The target is TFB5, a subunit of general transcription and DNA repair factor IIH, from Saccharomycetales: MLVASKGVLVQCDPSIKALIIQIDSSSSGIILEELDETHLLIQHDKVNFVKSELNRLLSKNIYNPFEEE

The starting binder is a nanobody, numbered sequentially along its chain: EVQLVESGGGLVQAGGSLRLFCAASGFTVSGYIIAWLRQAPGKRREWVADIFLSGSTNYADSVKDRFTISRDNAKNTVSLQMNSLKPEDTAIYFCARAKFPFLLKPFGDEGNYDYWGQGTQVTVSS

Predicted starting complex, target first:
């Protein structure tokens, strides 16, 4: 089941979901499905990219300890 | 230095209630996802509940409507109110801080978290 093995369920705040949507608008191919206000299904191959981009967008935030993989 | 310290565990009769506390130091709890996980003997660590930066809460189906996670920003603590306890709730309970402002399924996977407490034992007798 190739499609099922490619998607990762993400649980996050609506504000973080909005940032991921913003990242997806720039790069495309990240979000497979928006499930509800706090859940997204994203492409498995894009998880590390999303981590990197969120770290960049939140660099002055309490998430600054994030490490890119 | 980042630390999480659980307290409030103990022995309780089935149907009873118990409140767990997670005291954080070295960071502000309101800035991170904080989760409660549990591990029963011989079982994998299981995600129980979490509280997000916004204050939004999520619960495993097995504890929904019985457990309540809450956050006290003034005390920099997160707590887990456990009501209607069952023997199957017997486990070591851990609080953990998420690495990222999101969790990836399986939510109990250690890869989601960068800091853990020592754990507190909850034992529910029949």
């Amino acid at each position: 089941m190739l499609v099922a093995s490619k998607g990762v369920l993400v649980q996050c705040d609506p504000s973080i979901k909005a940032l991921i949507i913003q990242i997806d608008s720039s790069s495309s191919g990240i979000i497979l499905e928006e499930l509800d206000e706090t859940h997204l299904l994203i492409q498995h191959d894009k998880v590390n990219f999303v981590k990197s981009e969120l770290n960049r967008l939140l660099s002055k935030n309490i998430y600054n300890p994030f490490e890119e993989e | 230095e980042v630390q999480l310290v659980e307290s409030g565990g103990g022995l309780v009769q089935a149907g009873g209630s118990l409140r767990l506390f997670c005291a954080a130091s070295g960071f502000t709890v309101s800035g991170y996802i904080i989760a409660w996980l549990r591990q029963a003997p011989g079982k994998r660590r299981e995600w129980v509940a979490d509280i997000f930066l916004s204050g939004s809460t999520n619960y495993a189906d097995s504890v929904k409507d019985r457990f309540t996670i809450s956050r006290d920003n003034a005390k920099n603590t997160v707590s887990l109110q456990m009501n209607s306890l069952k023997p199957e709730d017997t486990a070591i309970y851990f609080c953990a801080r998420a690495k990222f402002p999101f969790l990836l399924k399986p939510f109990g996977d250690e890869g989601n978290y960068d800091y853990w407490g020592q754990g507190t034992q909850v034992t529910v007798s029949s």

The site spans a target strand running from Val8 to Gln11, the loop residues Cys12 and Asp13, and a helical surface bearing Ile16, Lys51 and Leu54. The binder's CDR3 pairs with the strand through backbone hydrogen bonds and lays side chains against the helices, while CDR2 meets Gln11 and the loop. All structures and effects described here come from computational prediction, not measurement. Each design is made from, and compared with, the best so far, called the incumbent.

The first design is Phe52Ile+Ser54Thr, in CDR2. Binder Phe52 lies across target Gln11, Cys12 and Asp13, and binder Ser54 hydrogen-bonds to that aspartate. What the pair produces is weaker predicted binding. Ile52 reaches only Asp13, and Thr54 bonds to it without help from its backbone, although binder Asp50 gains a hydrogen bond to target Gln11. Losing the ring's broad coverage may be the cost, but the edits are not separated.

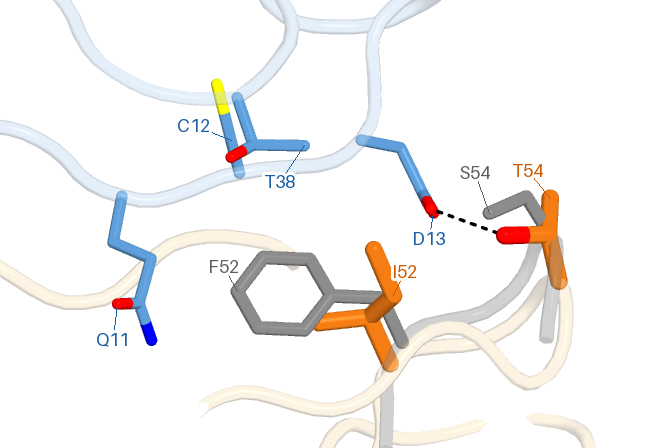
Phe52Ile+Ser54Thr beside target Gln11, Cys12 and Asp13, with old side chains gray, new ones orange and target residues blue. Dashes in these pictures mark polar contacts in a single prediction; the text counts only contacts that most of the models share.

Phe100Ser+Pro101Val+Leu103Ile+Leu104Pro reworks CDR3. Phe100 touches target Lys51, Pro101 touches Ile16, Leu103 pairs with the Gln11 backbone, and Leu104 rests on Val8 and Val10. The modelled interaction with the target suffers. Ser100 and Ile103 retain their contacts and Val101 adds target Leu54 and Leu58, but Pro104 only grazes the strand. Proline fits strand geometry poorly, which may outweigh the added packing.

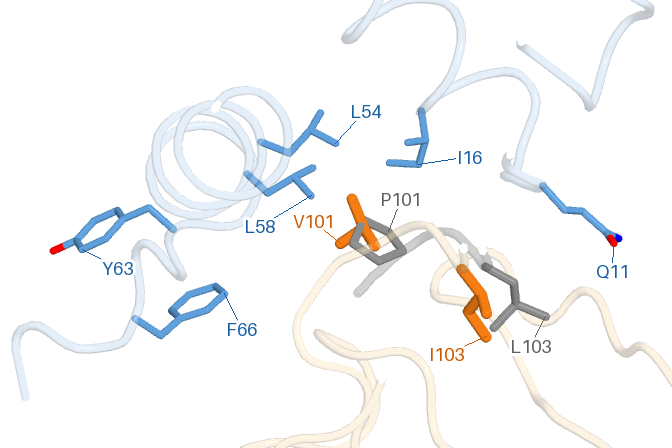
Pro101Val and Leu103Ile with target Gln11, Ile16, Leu54 and Leu58.

Tyr32Phe+Leu103Pro changes a CDR1 residue with no lasting target contact and the CDR3 residue paired with target Gln11. The predicted outcome for engagement is a large loss. The binder can no longer be placed reliably on the target. Proline lacks the amide hydrogen used in strand pairing, making Leu103Pro the likelier cause, though Tyr32Phe cannot be cleared.

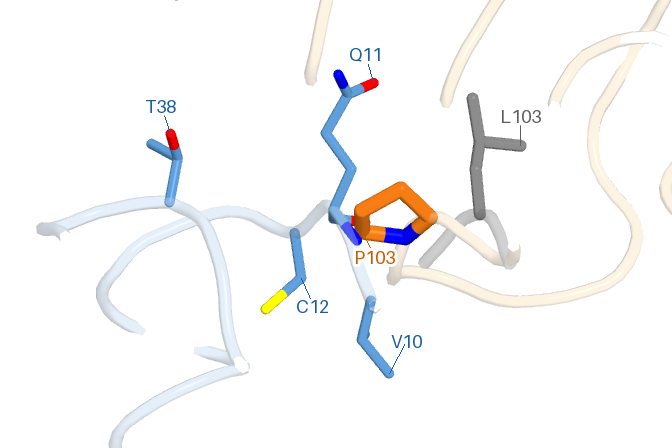
Leu103Pro, laid onto the incumbent's pose, near target Val10, Gln11 and Cys12.

In Phe102Ile+Lys105Tyr, the outgoing phenylalanine sits among target Val10, Cys12, Lys51 and Leu54, and the lysine lies against Leu9 and pairs with its backbone. For predicted binding, the combination is beneficial, and it becomes the incumbent. Ile102 gives up only Lys51, Tyr105 preserves the Leu9 contacts, and binder Leu104 shifts from target Val10 to Val47. Isoleucine may fit the nonpolar patch better, and tyrosine is well suited to strands; either could account for the gain.

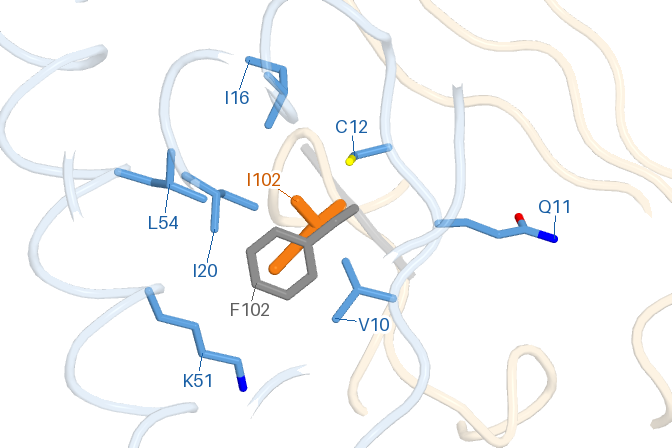
Phe102Ile among target Val10, Cys12, Lys51 and Leu54.

Leu53Phe+Ser54Asp+Phe100Ile+Leu103Ile spans both loops. Binder Leu53 and Ser54 hydrogen-bond to target Asp13, while Phe100 meets Lys51 and Leu103 pairs with Gln11. What these edits produce is much weaker computed binding. The isoleucines keep the old contacts and Phe53 leans on target Asp13 and Ile16, but the hydrogen bonds to Asp13 vanish. Binder Asp54 now puts a negative charge beside that carboxylate, and repulsion is a likely contributor.

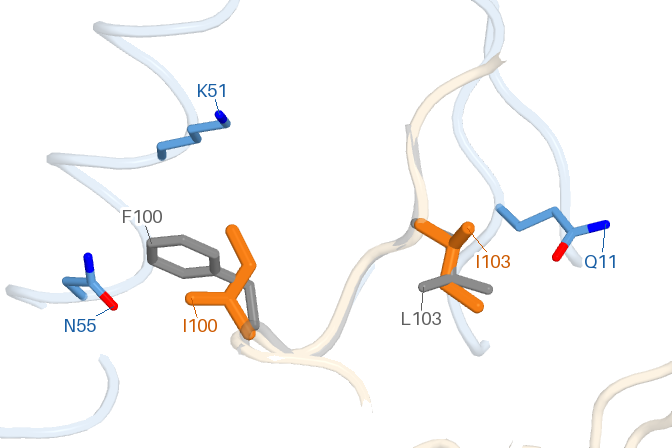
Leu103Ile and Phe100Ile with target Gln11, Lys51 and Asn55.

Pro101Ala replaces a ring that, in the incumbent, touches target Ile16 and Leu58. The predicted interaction is essentially unaffected, and the edit is not kept. Ala101 holds Ile16 and exchanges Leu58 for target Phe66, suggesting that proline's rigidity is dispensable here.

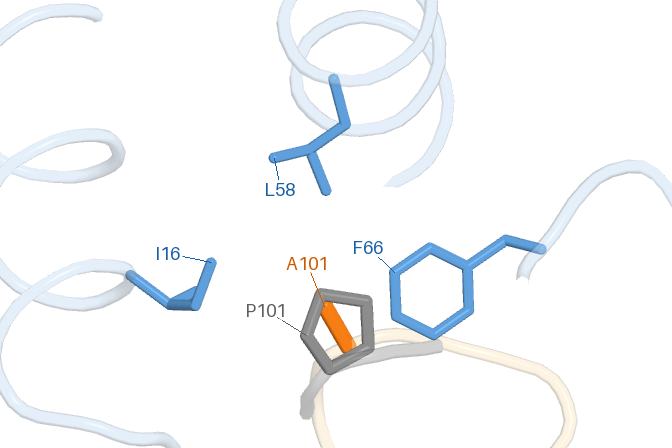
Pro101Ala with target Ile16, Leu58 and Phe66.

Next comes Ser56Ile+Pro101Leu+Leu103Ile+Phe107Leu. Binder Ser56 skims target Asp13, Pro14 and Thr38; Pro101 meets Ile16 and Leu58; Leu103 pairs with Gln11; and Phe107 covers Leu9 and Gln11. The outcome for modelled engagement is a loss. Ile56 settles on Pro14 and Thr38, positions 101 and 103 keep their partners, and Tyr105 gains target His39, but Leu107 loses Leu9. With so much retained or added, the contacts do not readily explain the decline.

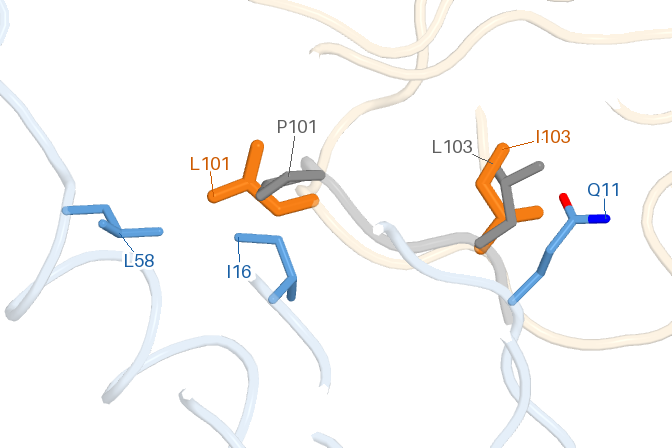
Pro101Leu and Leu103Ile with target Gln11, Ile16 and Leu58.

Pro101Val changes only the residue facing target Ile16 and Leu58. For expected binding, the edit is beneficial, and it is carried forward. Val101 touches the same residues, and neighbouring Phe100 now reaches target Leu54. Since alanine made little difference, the gain plausibly comes from the fit of valine's compact, branched side chain rather than simply from removing proline.

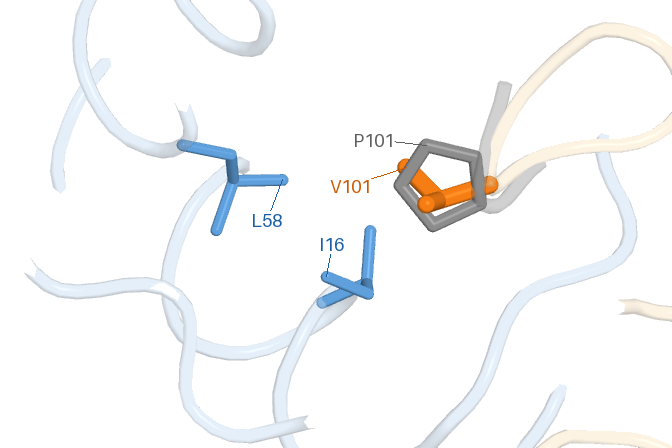
Pro101Val against target Ile16 and Leu58.

Leu103Val+Phe107Arg acts along the target strand, where Leu103 pairs with Gln11 and Phe107 lies over Leu9 and Gln11. It produces weaker predicted binding. Val103 maintains the pairing, while Arg107 trades the ring's packing for a hydrogen bond to Gln11. Binder Asn58 and Tyr105 gain hydrogen bonds to target Gln11 and His39 respectively, and Phe100 leaves target Leu54. The new polar contacts, which compete with water, may not repay the lost packing.

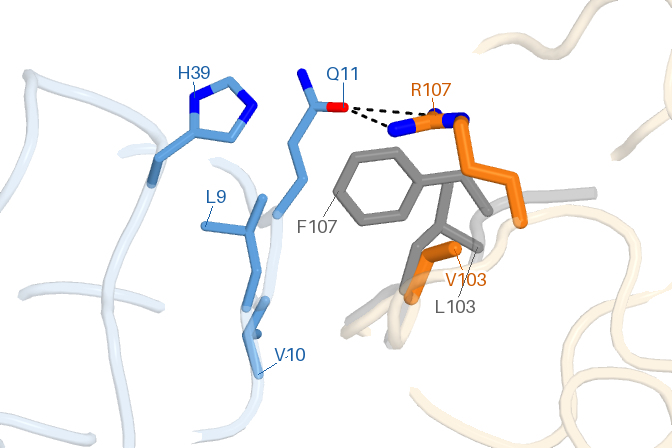
Leu103Val+Phe107Arg with target Leu9, Gln11 and His39.

Phe100Ser+Ile102Phe replaces a ring lying on target Lys51, Leu54 and Asn55, and an isoleucine touching Val10 and Cys12. The computed interaction suffers. Phe102 adds Lys51 and Leu54, but Ser100 makes no persistent contact. A ring at 102 apparently does not make up for removing the one at 100.

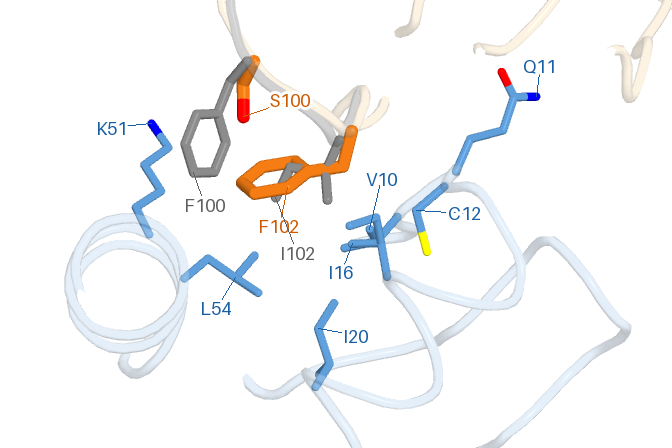
Phe100Ser+Ile102Phe with target Val10, Cys12, Lys51 and Leu54.

Phe100Tyr+Val101Ile concerns the same ring on target Lys51, Leu54 and Asn55, along with the valine on Ile16 and Leu58. The predicted outcome for engagement is no appreciable change, so the incumbent stands. Tyr100 stays against Lys51 and Asn55, hydrogen-bonding to the former's backbone and to the latter, but leaves Leu54; Ile101 touches only Ile16. Polar gains and nonpolar losses may roughly cancel.

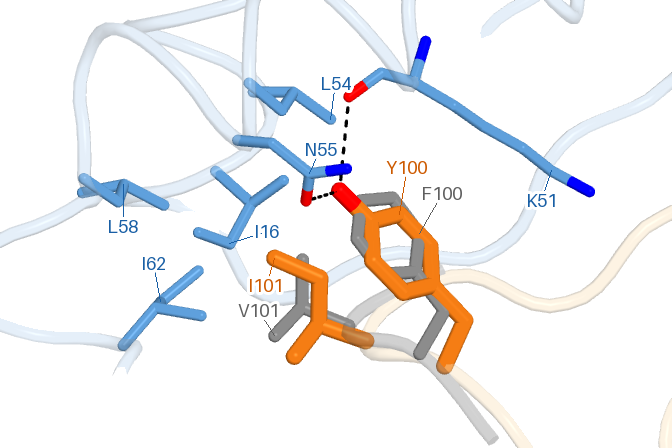
Phe100Tyr+Val101Ile with target Ile16, Lys51, Asn55 and Leu58.

Phe100Ser+Val101Pro+Ile102Phe+Phe107Gly alters the residues on the target helices at 100 and 101, on Val10 and Cys12 at 102, and on Leu9 and Gln11 at 107. For modelled binding, the set is harmful. Pro101 and Phe102 each reach target Leu54, but Ser100 only brushes Lys51 and Gly107 has no stable partner. Stripping aromatic surface from both ends of this CDR3 segment is a plausible cause.

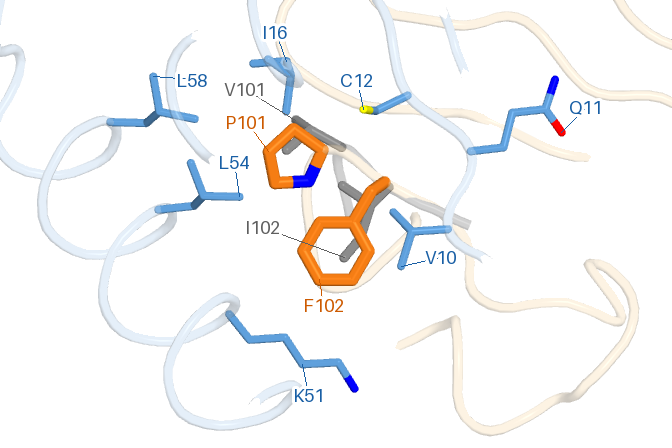
Ile102Phe and Val101Pro with target Val10, Ile16, Leu54 and Leu58.

In Leu53Tyr+Phe107Met, the outgoing leucine touches target Phe66 and bonds through its backbone to Asp13, and the phenylalanine covers Leu9 and Gln11. What results is weaker expected binding. Met107 keeps the ring's partners. Tyr53 lies against target Pro65 and Phe66 and hydrogen-bonds to the Pro65 backbone, but releases Asp13, which may be a poor exchange.

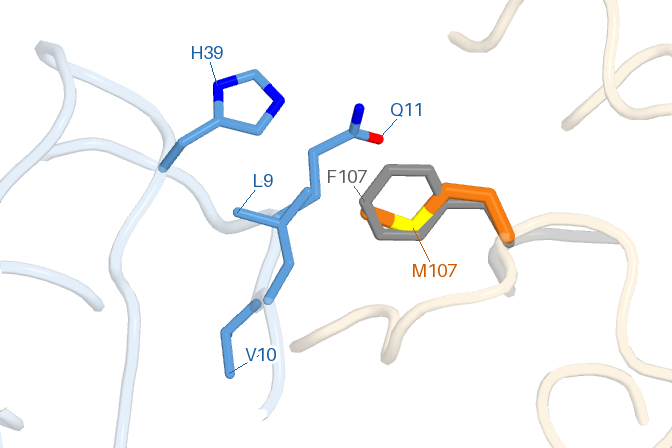
Phe107Met with target Leu9, Gln11 and His39.

Ile102Phe+Phe107Gly changes the side chains on target Val10 and Cys12 and on Leu9 and Gln11, this time leaving Phe100 in place. The predicted interaction suffers. Phe102 extends to target Lys51 and Leu54, Gly107 holds nothing consistently, and binder Asn58 slips off target Gln11. Uncovering the strand, a poorer fit at 102, or both could be responsible.

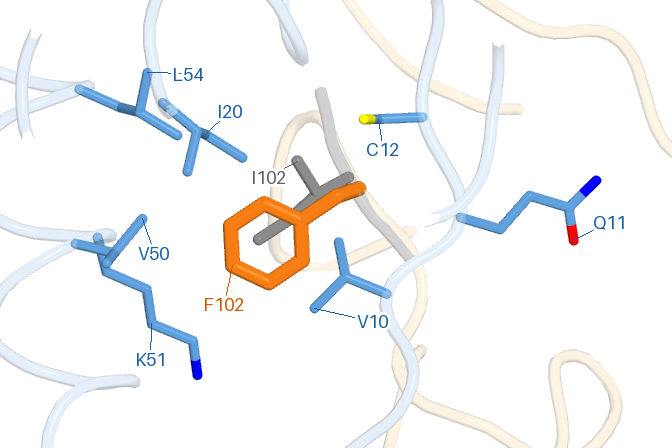
Ile102Phe among target Val10, Cys12, Lys51 and Leu54.

Leu53Arg+Ser56Arg+Phe100Ser+Val101Leu returns to both loops. Binder Leu53 contacts target Asp13 and Phe66, binder Ser56 skims Asp13, Pro14 and Thr38, and Phe100 and Val101 rest on the helices. The outcome for computed engagement is a loss. Arg56 lies along target Pro14 and Thr38 and forms a salt bridge with Glu37, and Leu101 keeps valine's partners. However, Arg53 retains only the backbone bond to Asp13 and Ser100 disengages, so lost nonpolar contact may outweigh the new charge pair.

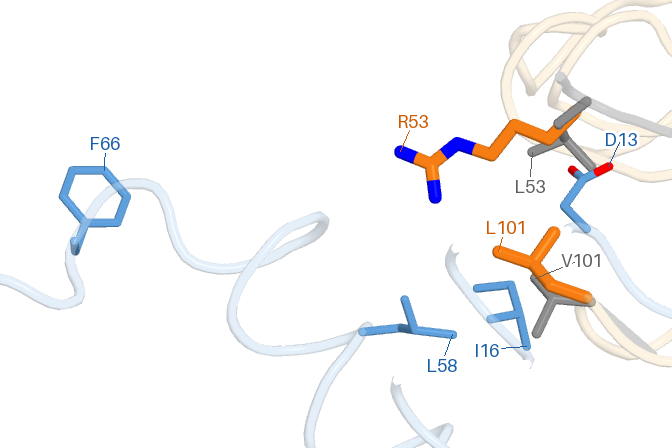
Val101Leu and Leu53Arg with target Asp13, Ile16, Leu58 and Phe66.

Ile102Lys is a single edit to the residue on target Val10 and Cys12. For predicted binding, it is severely harmful. No dependable arrangement of the complex emerges, so new contacts cannot be assigned. The likely reason is the cost of burying a charge in a nonpolar patch that accommodates isoleucine or phenylalanine.

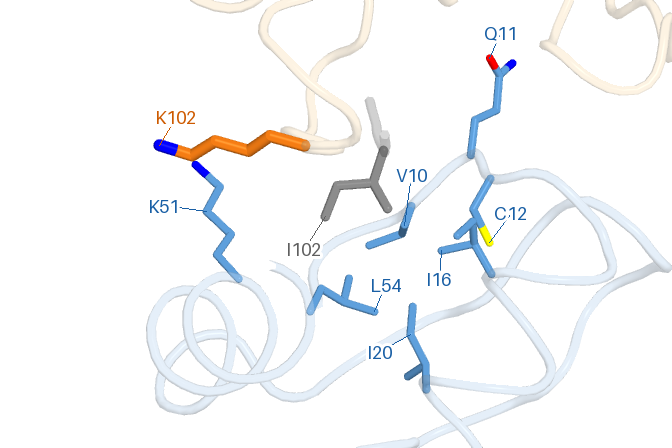
Ile102Lys, laid onto the incumbent's pose, among target Val10, Cys12, Ile20 and Leu54.

In Phe52Tyr+Leu53Ser+Tyr105Phe+Phe107Pro, the outgoing residues contact, in order, target Gln11 through Asp13, Asp13 and Phe66, Leu9, and Leu9 and Gln11. What the set produces is far weaker modelled binding. Tyr52 adds hydrogen bonding to Gln11, and Phe105 keeps Leu9 while reaching target His39. Ser53 scarcely meets Asp13, and Pro107 has no regular contact. These losses may matter, but no single edit can be blamed.

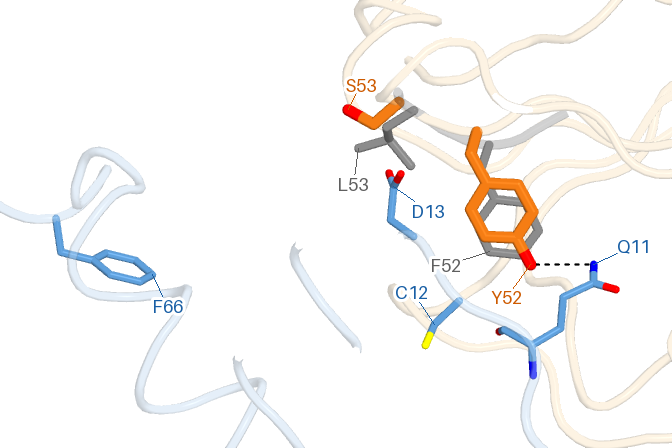
Phe52Tyr and Leu53Ser with target Gln11, Cys12, Asp13 and Phe66.

In Ser56Arg+Lys99Ala+Val101Pro+Phe107Pro, the outgoing serine grazes target Asp13, Pro14 and Thr38, the lysine has no lasting contact, the valine meets Ile16 and Leu58, and the phenylalanine covers Leu9 and Gln11. The predicted interaction benefits, and all four edits enter the incumbent. Arg56 rests on Pro14 and Thr38 and forms the salt bridge with target Glu37, while Pro101 keeps valine's partners. Ala99 and Pro107 make no sustained contact, but binder Asn58 and Tyr105 now hydrogen-bond to target Gln11. The salt bridge is an attractive explanation, here with binder Leu53 and Phe100 intact. Yet Ser56Arg, Val101Pro and Phe107Pro have each appeared in losing designs, and Lys99Ala is never tried alone, so the credit belongs to the combination.

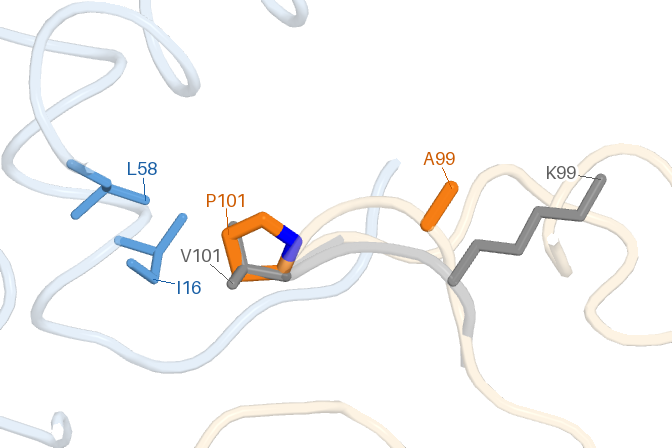
Val101Pro and Lys99Ala with target Ile16 and Leu58.

Ser30Thr+Leu53Val+Leu103Gln+Leu104Tyr involves all three CDRs. Binder Ser30 brushes target Phe66, binder Leu53 contacts Asp13 and Phe66, Leu103 pairs with Gln11, and Leu104 sits on Val8 and Val47. The expected outcome for engagement is a loss. Backbone bonds at 53 and 103 survive, but Thr30 and Val53 leave Phe66, and Tyr104 exchanges Val47 for target Lys51. Binder Arg56 and Ile102 also lose target Pro14 and Cys12 respectively, suggesting a generally looser fit.

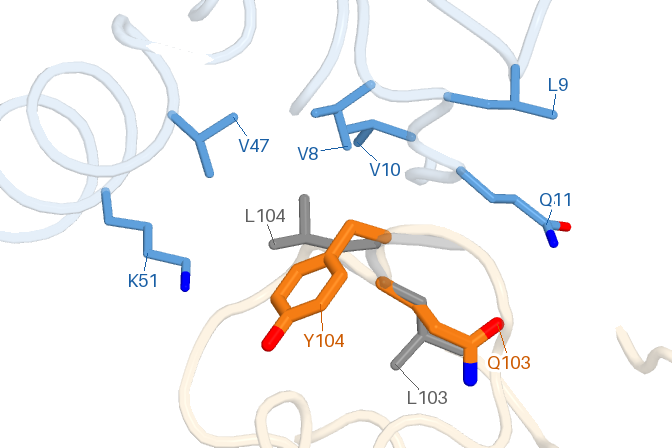
Leu104Tyr and Leu103Gln with target Val8, Gln11, Val47 and Lys51.

The best design overall carries Ser56Arg+Lys99Ala+Phe102Ile+Lys105Tyr+Phe107Pro, with position 101 back at proline, and is predicted to bind far better than the start: EVQLVESGGGLVQAGGSLRLFCAASGFTVSGYIIAWLRQAPGKRREWVADIFLSGRTNYADSVKDRFTISRDNAKNTVSLQMNSLKPEDTAIYFCARAAFPILLYPPGDEGNYDYWGQGTQVTVSS

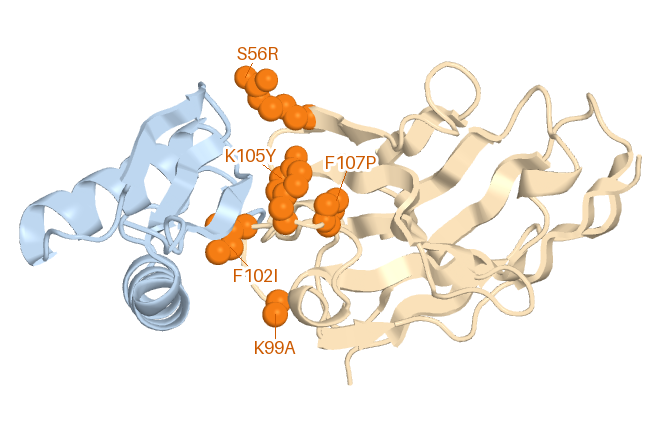
The final complex, with the target pale blue, the binder pale orange and side chains that differ from the start as orange spheres.

The predictions favor a binder whose CDR3 extends the target strand, with the backbones of 103 and 105 paired to target Gln11 and Leu9. Leucine is the safest choice at 103: isoleucine, valine and glutamine preserve the pairing, but appear only in losing combinations. Tyrosine at 105 offers additional hydrogen bonds to target Gln11 and His39.

Around that pairing they favor nonpolar packing: an aromatic ring at 100 against target Lys51 and Asn55, valine or proline at 101 on Ile16 and Leu58, isoleucine at 102 on Val10 and Cys12, and leucine at 104 on Val8 and Val47. In CDR2 they favor Phe52 across the target loop, Leu53 and Ser54 hydrogen-bonded to target Asp13, and, in that setting, Arg56 reaching target Glu37. Position 107 seems to depend on context, since its ring is given up profitably in only one combination.

The clearest thing to avoid is lysine at 102, the only large predicted loss traced to a single edit. With less certainty, because other edits accompany them, the predictions also disfavor proline at 103 or 104, serine at 100, and an acidic residue at binder position 54 facing target Asp13.